# Reshaping an antibody's interface with a bacterial peptidase

Our starting design is an antibody Fv, with a heavy chain (HC) and a light chain (LC), modelled against a peptidase from Pseudomonadota. Every structure and change in binding described here is a prediction, and none has been measured.

Target sequence: MSACAGSEPFALQVIGNSMMPEFPDGCIVIIEPDGVIKDGSYVVADTDEEVLLRRARTDGNKWWLEALEPGHPDIPSPGPTSMRGLVIQRAGRRRKDRKYYL

Starting design: VH: QVQLVESGGGLVKPGGSLRLSCVSSGFDFLSLEMSWVRQAPGGGLEWVANIIYFDGETYYVDSVKGRFTSSRDNTKNSLFLQLNSLRAEDTGIYYCTREIFDIFNWGQGTLVTVSS VL: DVVLTQSPLSLPVILGQPASISCRSSQSLDDSNDNHPLNWFQQRPGQSPRRLIYKTSIRYSGVPERFSGSGSGTDFTLEISRVEAEDVGIYYCMQGTDDSLTFGQGTKVEIK

Structure prediction before any mutation:
Amino acid sequence: MSACAGSEPFALQVIGNSMMPEFPDGCIVIIEPDGVIKDGSYVVADTDEEVLLRRARTDGNKWWLEALEPGHPDIPSPGPTSMRGLVIQRAGRRRKDRKYYL
Amino acid sequence: QVQLVESGGGLVKPGGSLRLSCVSSGFDFLSLEMSWVRQAPGGGLEWVANIIYFDGETYYVDSVKGRFTSSRDNTKNSLFLQLNSLRAEDTGIYYCTREIFDIFNWGQGTLVTVSS
Amino acid sequence: DVVLTQSPLSLPVILGQPASISCRSSQSLDDSNDNHPLNWFQQRPGQSPRRLIYKTSIRYSGVPERFSGSGSGTDFTLEISRVEAEDVGIYYCMQGTDDSLTFGQGTKVEIK
């Protein structure tokens, strides 16, 4: 019997500058597909046009996606079910340069 | 599901060469670090080599420097280890490992036997 | 270089009883993120290593709750609360550095 596979974290490379300075262009983030997304979580989310790295926000009733860099409008979101997962780590060149998001 | 499958092991005389391959499968594959780990018969685990994603830097245990070369092909999700100038003490099972978020995946191993 | 020293190296156990394995690091494994990246693996006879614990205390999916990890700094412990027959094998601690992976010597667990 094969083991029941849980979703494991995976890596994505950030493209663009919308999440500067926290997530520079080209950096690697680690995504937990089953992570609990809360106000302020960093997430990978699907929009109508593209897949984006954003800060998820909520007021308890509605959700939206927020860039860290100025000049990017907030994007309304259906909420966590439209998100591929929670950012749990920003990778670094050295292990000491890794940053974890709890 | 990440899976790692090693191949290329076999019986070879001292001074000979082998090329080991490790094919990984998983969607949106990126690895921060991949490594080769070997285990001599009846022995413990010994790290042999790695390759780091960010710059492709490779590192080797001293006993294999100059003889082994690790490489990767990200488009094929593959890690390779070229084993040259093999010695009897290189005999063992060679495992491929992959790390994401300090989570390690292991392959099943491929046996390398160096014997006259 | 980091050295991991396991004790005991041989651990005969009685079915249903607890077992405890120590791993001591020559250098602190704590990092600036309060992360403790010590791993535990199980290798059953004739098999490849099977992952048990990562980040000192987090069980991999499918690992029974009887396995637990703890520790920080230089001192780490793997515990099996009630040993079962399938737990026979060799247990390794491991940590990663920028340049390499470091393994303990292994602890052989046997039923007695």

Numbering is sequential along each chain. Binder residues carry HC or LC, and all others belong to the target.

The heavy-chain loops lay greasy side chains over the target's Pro9, Ile28, Ile30 and Ile88. Acidic residues from both chains meet a loop bearing Arg93, Arg94, Arg95 and Arg98, while the first light-chain loop rests against Tyr100.

## 1. HC 31 and HC 54

Problem: Would changing HC serine 31 to aspartate and HC phenylalanine 54 to leucine disrupt binding?

Solution: No, predicted binding improves. HC 31 makes no steady contact in either form. HC Leu54 keeps Ile28 but gives up the ring's packing on Ala91, Gly92 and Arg93. HC Tyr53 gains Ala91, perhaps because its neighbor is smaller. HC Ile52 now packs on Arg95, and HC Glu33 pairs with Arg98 as HC Asp102 loses its salt bridges. Both substitutions carry forward as the running best.

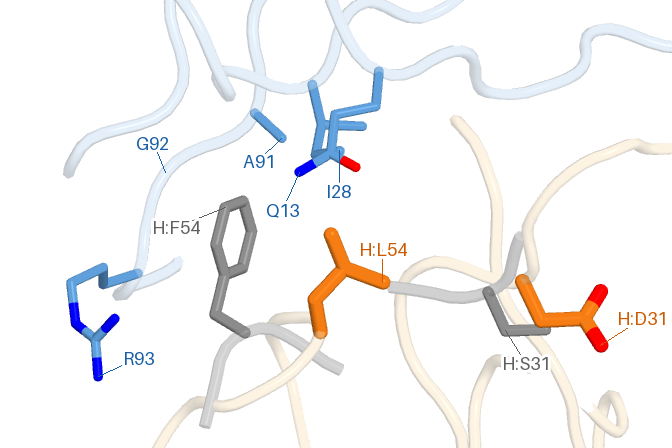
HC phenylalanine 54 to leucine and HC serine 31 to aspartate, with old side chains gray, new ones orange, and target residues including Gln13, Ile28 and Arg93 blue. Here and below, any dashes link polar atoms that lie close in one sampled model; only those that persist from model to model count as bonds in the text.

## 2. HC 53 and HC 55

Problem: Suppose we introduce HC tyrosine 53 to phenylalanine and HC aspartate 55 to serine. What happens to binding?

Solution: It would probably weaken sharply. HC Tyr53 lies across Ile28, Ala91, Gly92 and Arg93, but phenylalanine, lacking only the hydroxyl, finds no steady contact. Neutral HC Ser55 cannot keep the salt bridge to Arg93. Either loss could be responsible.

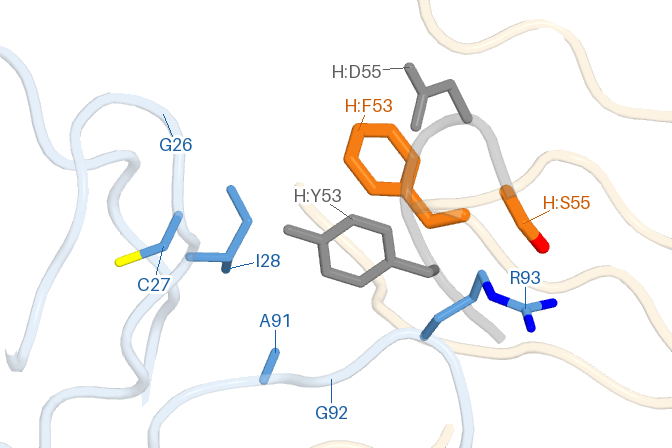
HC tyrosine 53 to phenylalanine and HC aspartate 55 to serine, with Ile28, Ala91 and Arg93.

## 3. LC 35 and LC 96

Problem: If we swap LC asparagine 35 to valine and LC glycine 96 to serine, does the binder hold on differently?

Solution: Yes, it is predicted to hold better. LC Val35 packs on Tyr100, which the asparagine only grazes, and a nonpolar side chain plausibly suits that ring. LC Ser96 loses the glycine's backbone hydrogen bond to Arg95, while HC Phe101 gains Pro9. The substitutions share the credit and join the running best.

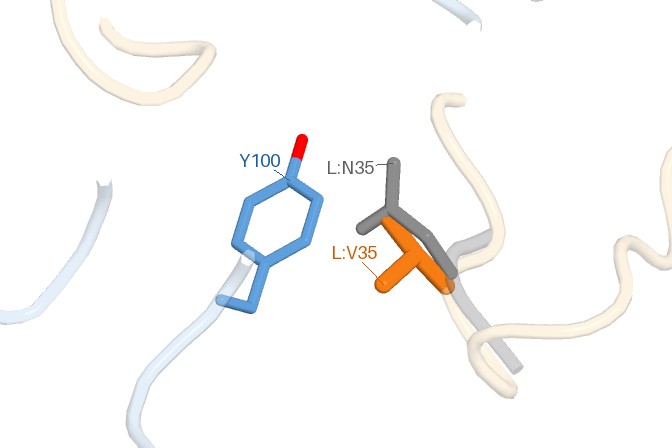
LC asparagine 35 to valine, with Tyr100.

## 4. HC 54 and LC 33

Problem: Would HC leucine 54 to valine with LC asparagine 33 to aspartate disrupt binding?

Solution: Yes, severely, in the prediction. HC Val54 loses Ile28, which both leucine and phenylalanine reach, so it may be too short. LC Asp33 loses the asparagine's packing on Tyr100.

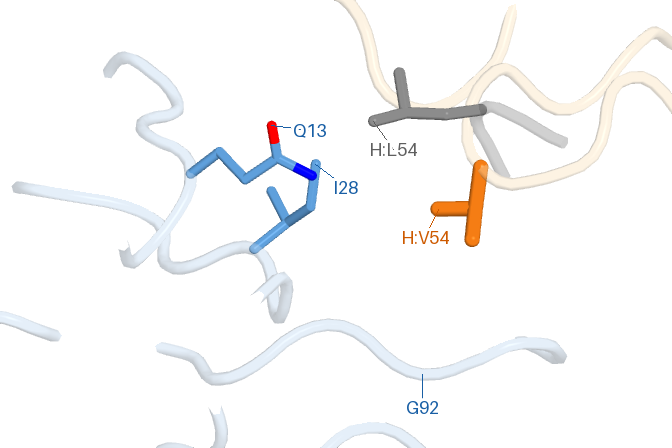
HC leucine 54 to valine, with Gln13, Ile28 and Gly92.

## 5. HC 55 and LC 33

Problem: Suppose we combine HC aspartate 55 to serine with LC asparagine 33 to aspartate. How does binding respond?

Solution: A large drop is predicted. The salt bridge to Arg93 disappears, and LC Asp33 again leaves Tyr100. A carboxylate is costly to strip of water and may sit poorly against a ring, even on this arginine-rich surface.

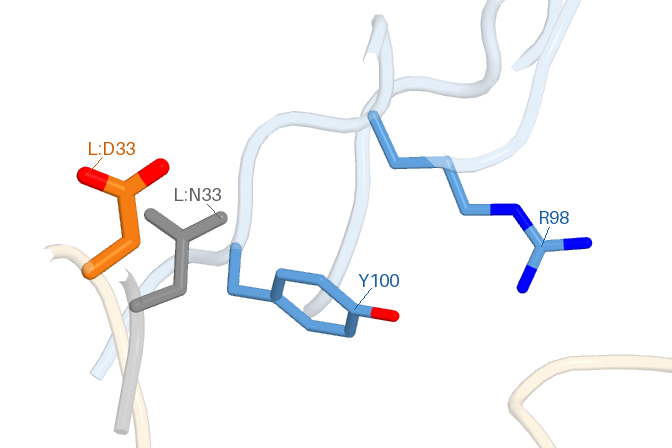
LC asparagine 33 to aspartate, with Arg98 and Tyr100.

## 6. HC 52 and LC 100

Problem: If we swap HC isoleucine 52 to tyrosine and LC serine 100 to lysine, does the hold change?

Solution: Yes, the modelled hold is far weaker. HC Tyr52 packs on Arg94 instead of Arg95, and HC Tyr53 comes off Ala91, Gly92 and Arg93, suggesting crowding. LC Lys100 loses the serine's backbone hydrogen bond to Arg95.

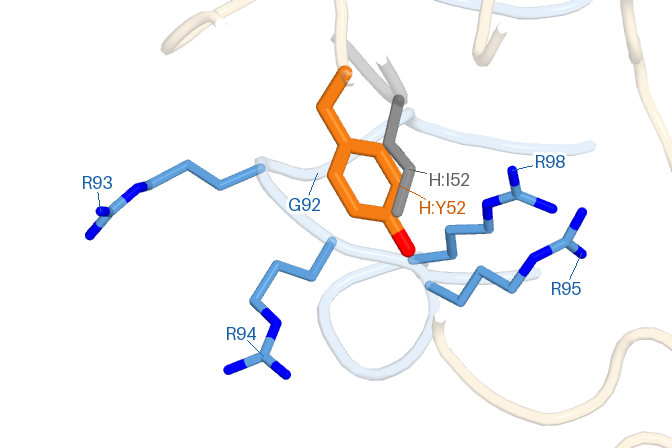
HC isoleucine 52 to tyrosine, with Arg93, Arg94 and Arg95.

## 7. HC 53 and HC 102

Problem: Would HC tyrosine 53 to phenylalanine with HC aspartate 102 to glutamate disrupt binding?

Solution: Yes, predicted binding falls steeply. The longer HC Glu102 forms salt bridges with Arg95 and Arg98, where the aspartate has no steady contact. However, HC Glu33 loses Arg98, and HC Phe53 merely brushes Ile28. The new charge pairs seem not to offset those losses.

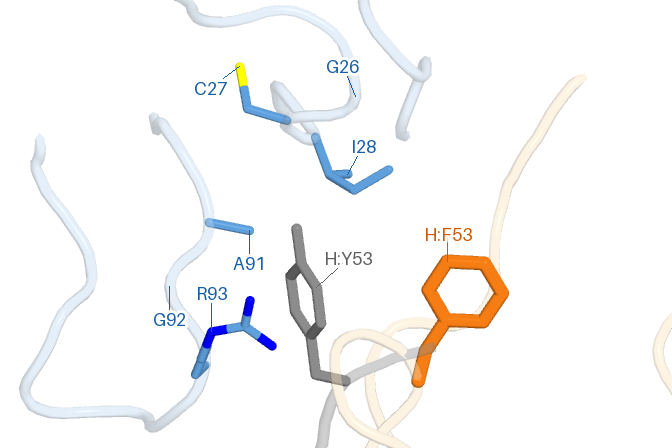
HC tyrosine 53 to phenylalanine, with Ile28, Ala91 and Gly92.

## 8. HC 33 and HC 101

Problem: Suppose we introduce HC glutamate 33 to aspartate and HC phenylalanine 101 to tyrosine. What follows?

Solution: Binding would probably weaken. HC Asp33 keeps the charge but loses the salt bridges to Arg95 and Arg98, presumably for lack of reach. HC Tyr101 retains Ile88, Gln89 and Tyr100 but loses Pro9, and the binder shifts on the target.

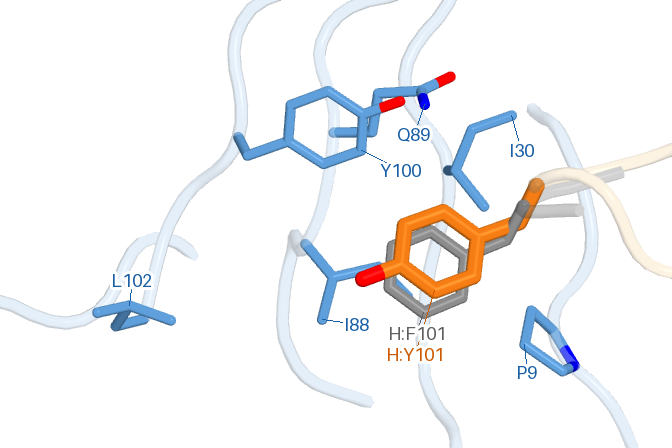
HC phenylalanine 101 to tyrosine, with Pro9, Ile88, Gln89 and Tyr100.

## 9. HC 52 and LC 100

Problem: If we swap HC isoleucine 52 to phenylalanine and LC serine 100 to glycine, is the grip different?

Solution: Yes, it is expected to loosen. The binder repositions, HC Phe52 trades Arg95 for Arg93, and HC Glu33 loses its salt bridges. LC Gly100 drops the backbone bond to Arg95. Neither ring tried at HC 52 preserves isoleucine's contact, which hints at limited room.

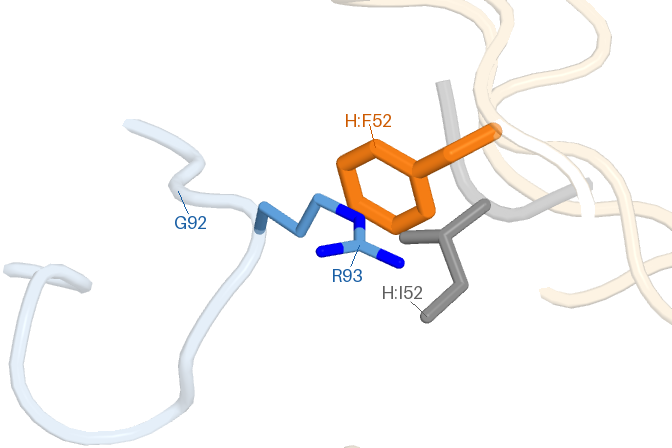
HC isoleucine 52 to phenylalanine, with Gly92 and Arg93, and the old binder overlaid on the new pose.

## 10. HC 55 and HC 101

Problem: Would HC aspartate 55 to leucine with HC phenylalanine 101 to leucine disrupt binding?

Solution: Yes, the prediction is far worse. The variant removes both the charge facing Arg93 and the ring lying on Pro9, Ile88, Gln89 and Tyr100. No reliable placement on the target emerges, so there are no new contacts to interpret.

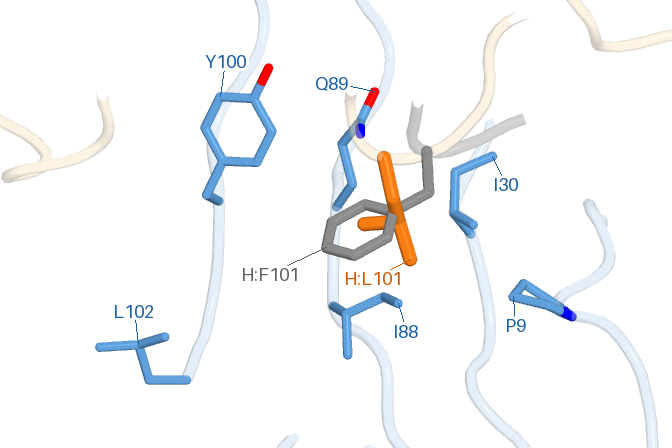
HC phenylalanine 101 to leucine, with Pro9, Ile88 and Tyr100.

## 11. HC 102 and LC 99

Problem: Suppose we change HC aspartate 102 to tyrosine and LC aspartate 99 to tyrosine. What happens to binding?

Solution: It would likely weaken greatly. HC Tyr102 gains packing and a hydrogen bond with the target's Tyr100. LC Tyr99 still packs on Arg94, but forfeits the salt bridge to it and the hydrogen bond to Arg95's backbone. Packing appears a poor replacement for that acid.

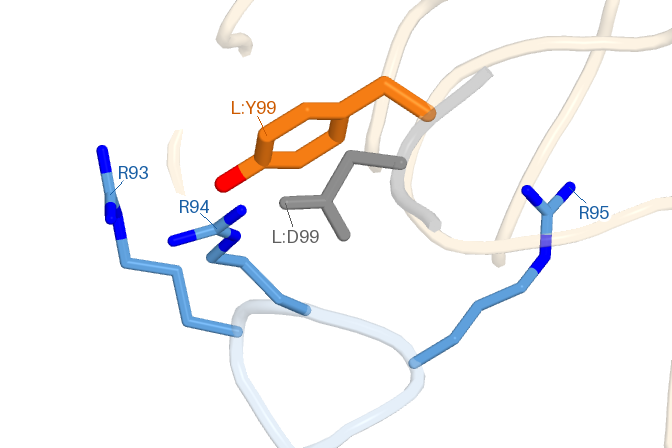
LC aspartate 99 to tyrosine, with Arg93, Arg94 and Arg95.

## 12. LC 100 and LC 101

Problem: If we swap LC serine 100 to lysine and LC leucine 101 to proline, does the binder hold differently?

Solution: Yes, it is predicted to hold less well. The backbone bond from LC 100 to Arg95 goes, as does the leucine's faint touch on that arginine. Since glycine also loses this bond, loop shape may matter more than lysine's positive charge.

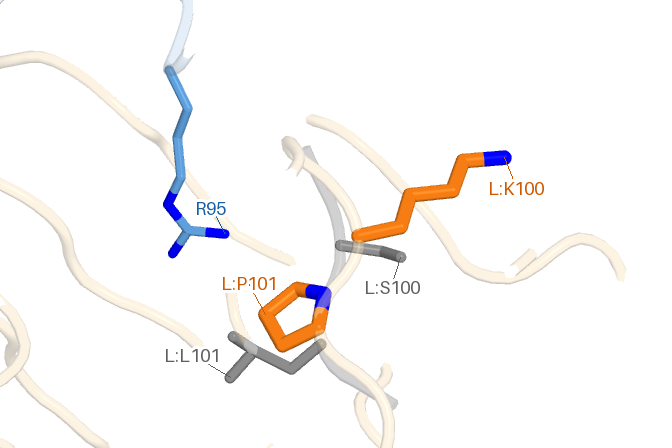
LC serine 100 to lysine and LC leucine 101 to proline, with Arg95.

## 13. HC 33 and HC 53

Problem: Would HC glutamate 33 to aspartate with HC tyrosine 53 to phenylalanine disrupt binding?

Solution: Yes, the computed loss is large. HC Asp33 again misses Arg95 and Arg98, HC Phe53 keeps only Ile28, and the binder moves. The aspartate fares less badly in variant 8, which casts suspicion on HC Phe53.

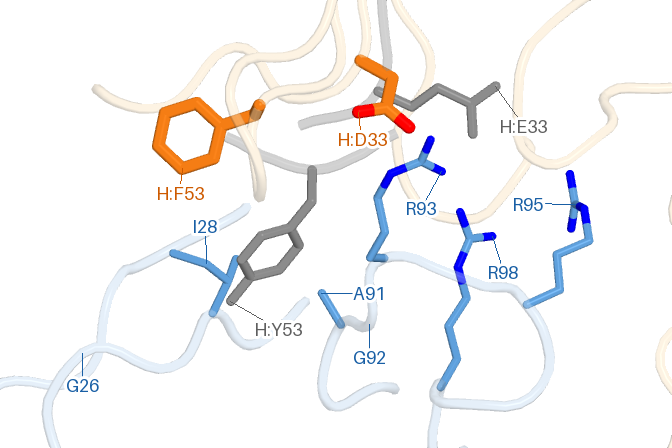
HC tyrosine 53 to phenylalanine and HC glutamate 33 to aspartate, with Ile28, Arg95 and Arg98.

## 14. HC 53 and HC 59

Problem: Suppose we pair HC tyrosine 53 to phenylalanine with HC tyrosine 59 to glutamine. How does binding fare?

Solution: It would probably be much weaker. HC Phe53 holds only Ile28, and HC Gln59 scarcely meets Arg94, which the tyrosine packs against and hydrogen bonds with. The hydroxyl at HC 53 may help seat its ring, though the contacts do not show how.

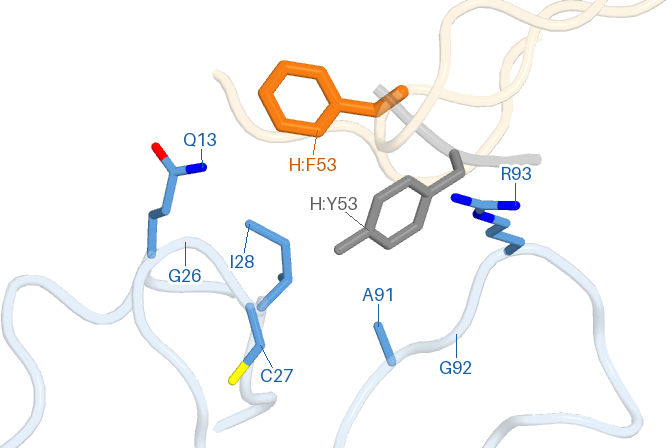
HC tyrosine 53 to phenylalanine, with Ile28, Ala91 and Arg93.

## 15. HC 55 and LC 55

Problem: If we swap HC aspartate 55 to serine and LC lysine 55 to threonine, does the hold change?

Solution: Yes, the predicted hold is far poorer. LC 55 has no steady contact before or after, so the broken salt bridge from HC 55 to Arg93 is the likelier cause. HC Glu57 picks up that arginine, but HC Tyr53 slips off Ala91 and Gly92.

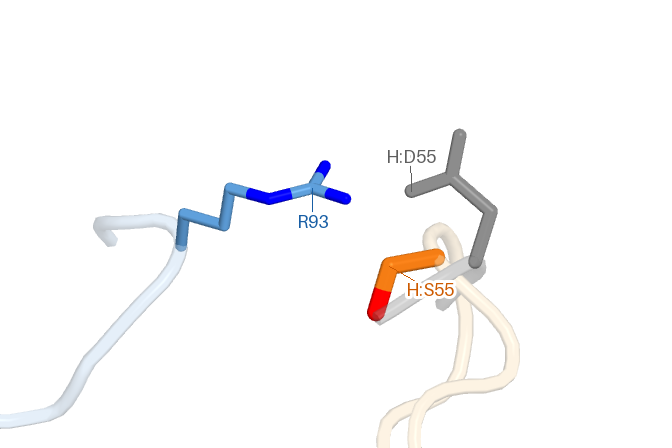
HC aspartate 55 to serine, with Arg93.

## What this target wants from a binder

The best design is variant 3, carrying HC Asp31, HC Leu54, LC Val35 and LC Ser96. It is predicted to bind better than the start, with moderate confidence in the modelled interface.

Final design: VH: QVQLVESGGGLVKPGGSLRLSCVSSGFDFLDLEMSWVRQAPGGGLEWVANIIYLDGETYYVDSVKGRFTSSRDNTKNSLFLQLNSLRAEDTGIYYCTREIFDIFNWGQGTLVTVSS VL: DVVLTQSPLSLPVILGQPASISCRSSQSLDDSNDVHPLNWFQQRPGQSPRRLIYKTSIRYSGVPERFSGSGSGTDFTLEISRVEAEDVGIYYCMQSTDDSLTFGQGTKVEIK

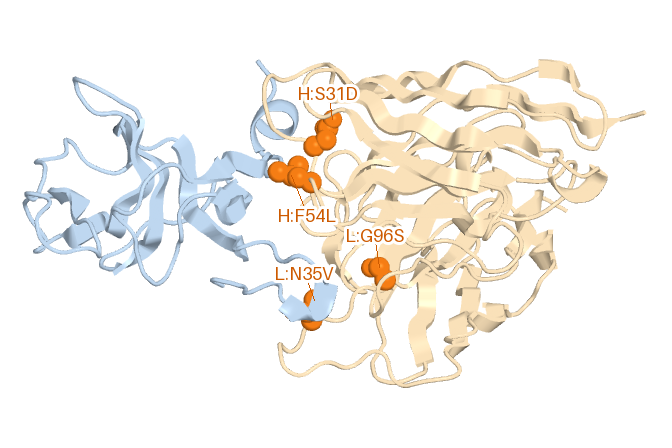
The final complex, with the target pale blue, the binder pale orange, and side chains differing from the start as orange spheres.

Substitutions came in pairs, so lessons about single positions are inferences. At the arginine loop, the predictions favor well-placed acids: HC Asp55 for Arg93, LC Asp99 for Arg94, and the longer HC Glu33 for Arg95 and Arg98. They also favor HC Tyr59 against Arg94, with HC Ile52 and LC Ser100 against Arg95.

On the nonpolar surface, they favor HC Tyr53 spanning Ile28 and the stretch from Ala91 to Arg93, HC Leu54 reaching Ile28, and HC Phe101 lying on Pro9 and Ile88. The target's Tyr100 appears to suit neutral partners, LC Asn33 and LC Val35.

The predictions argue against phenylalanine at HC 53, rings at HC 52, aspartate at LC 33, and shortening or neutralizing the acids at HC 33, HC 55 and LC 99. New contacts elsewhere do not appear to make up for losing these.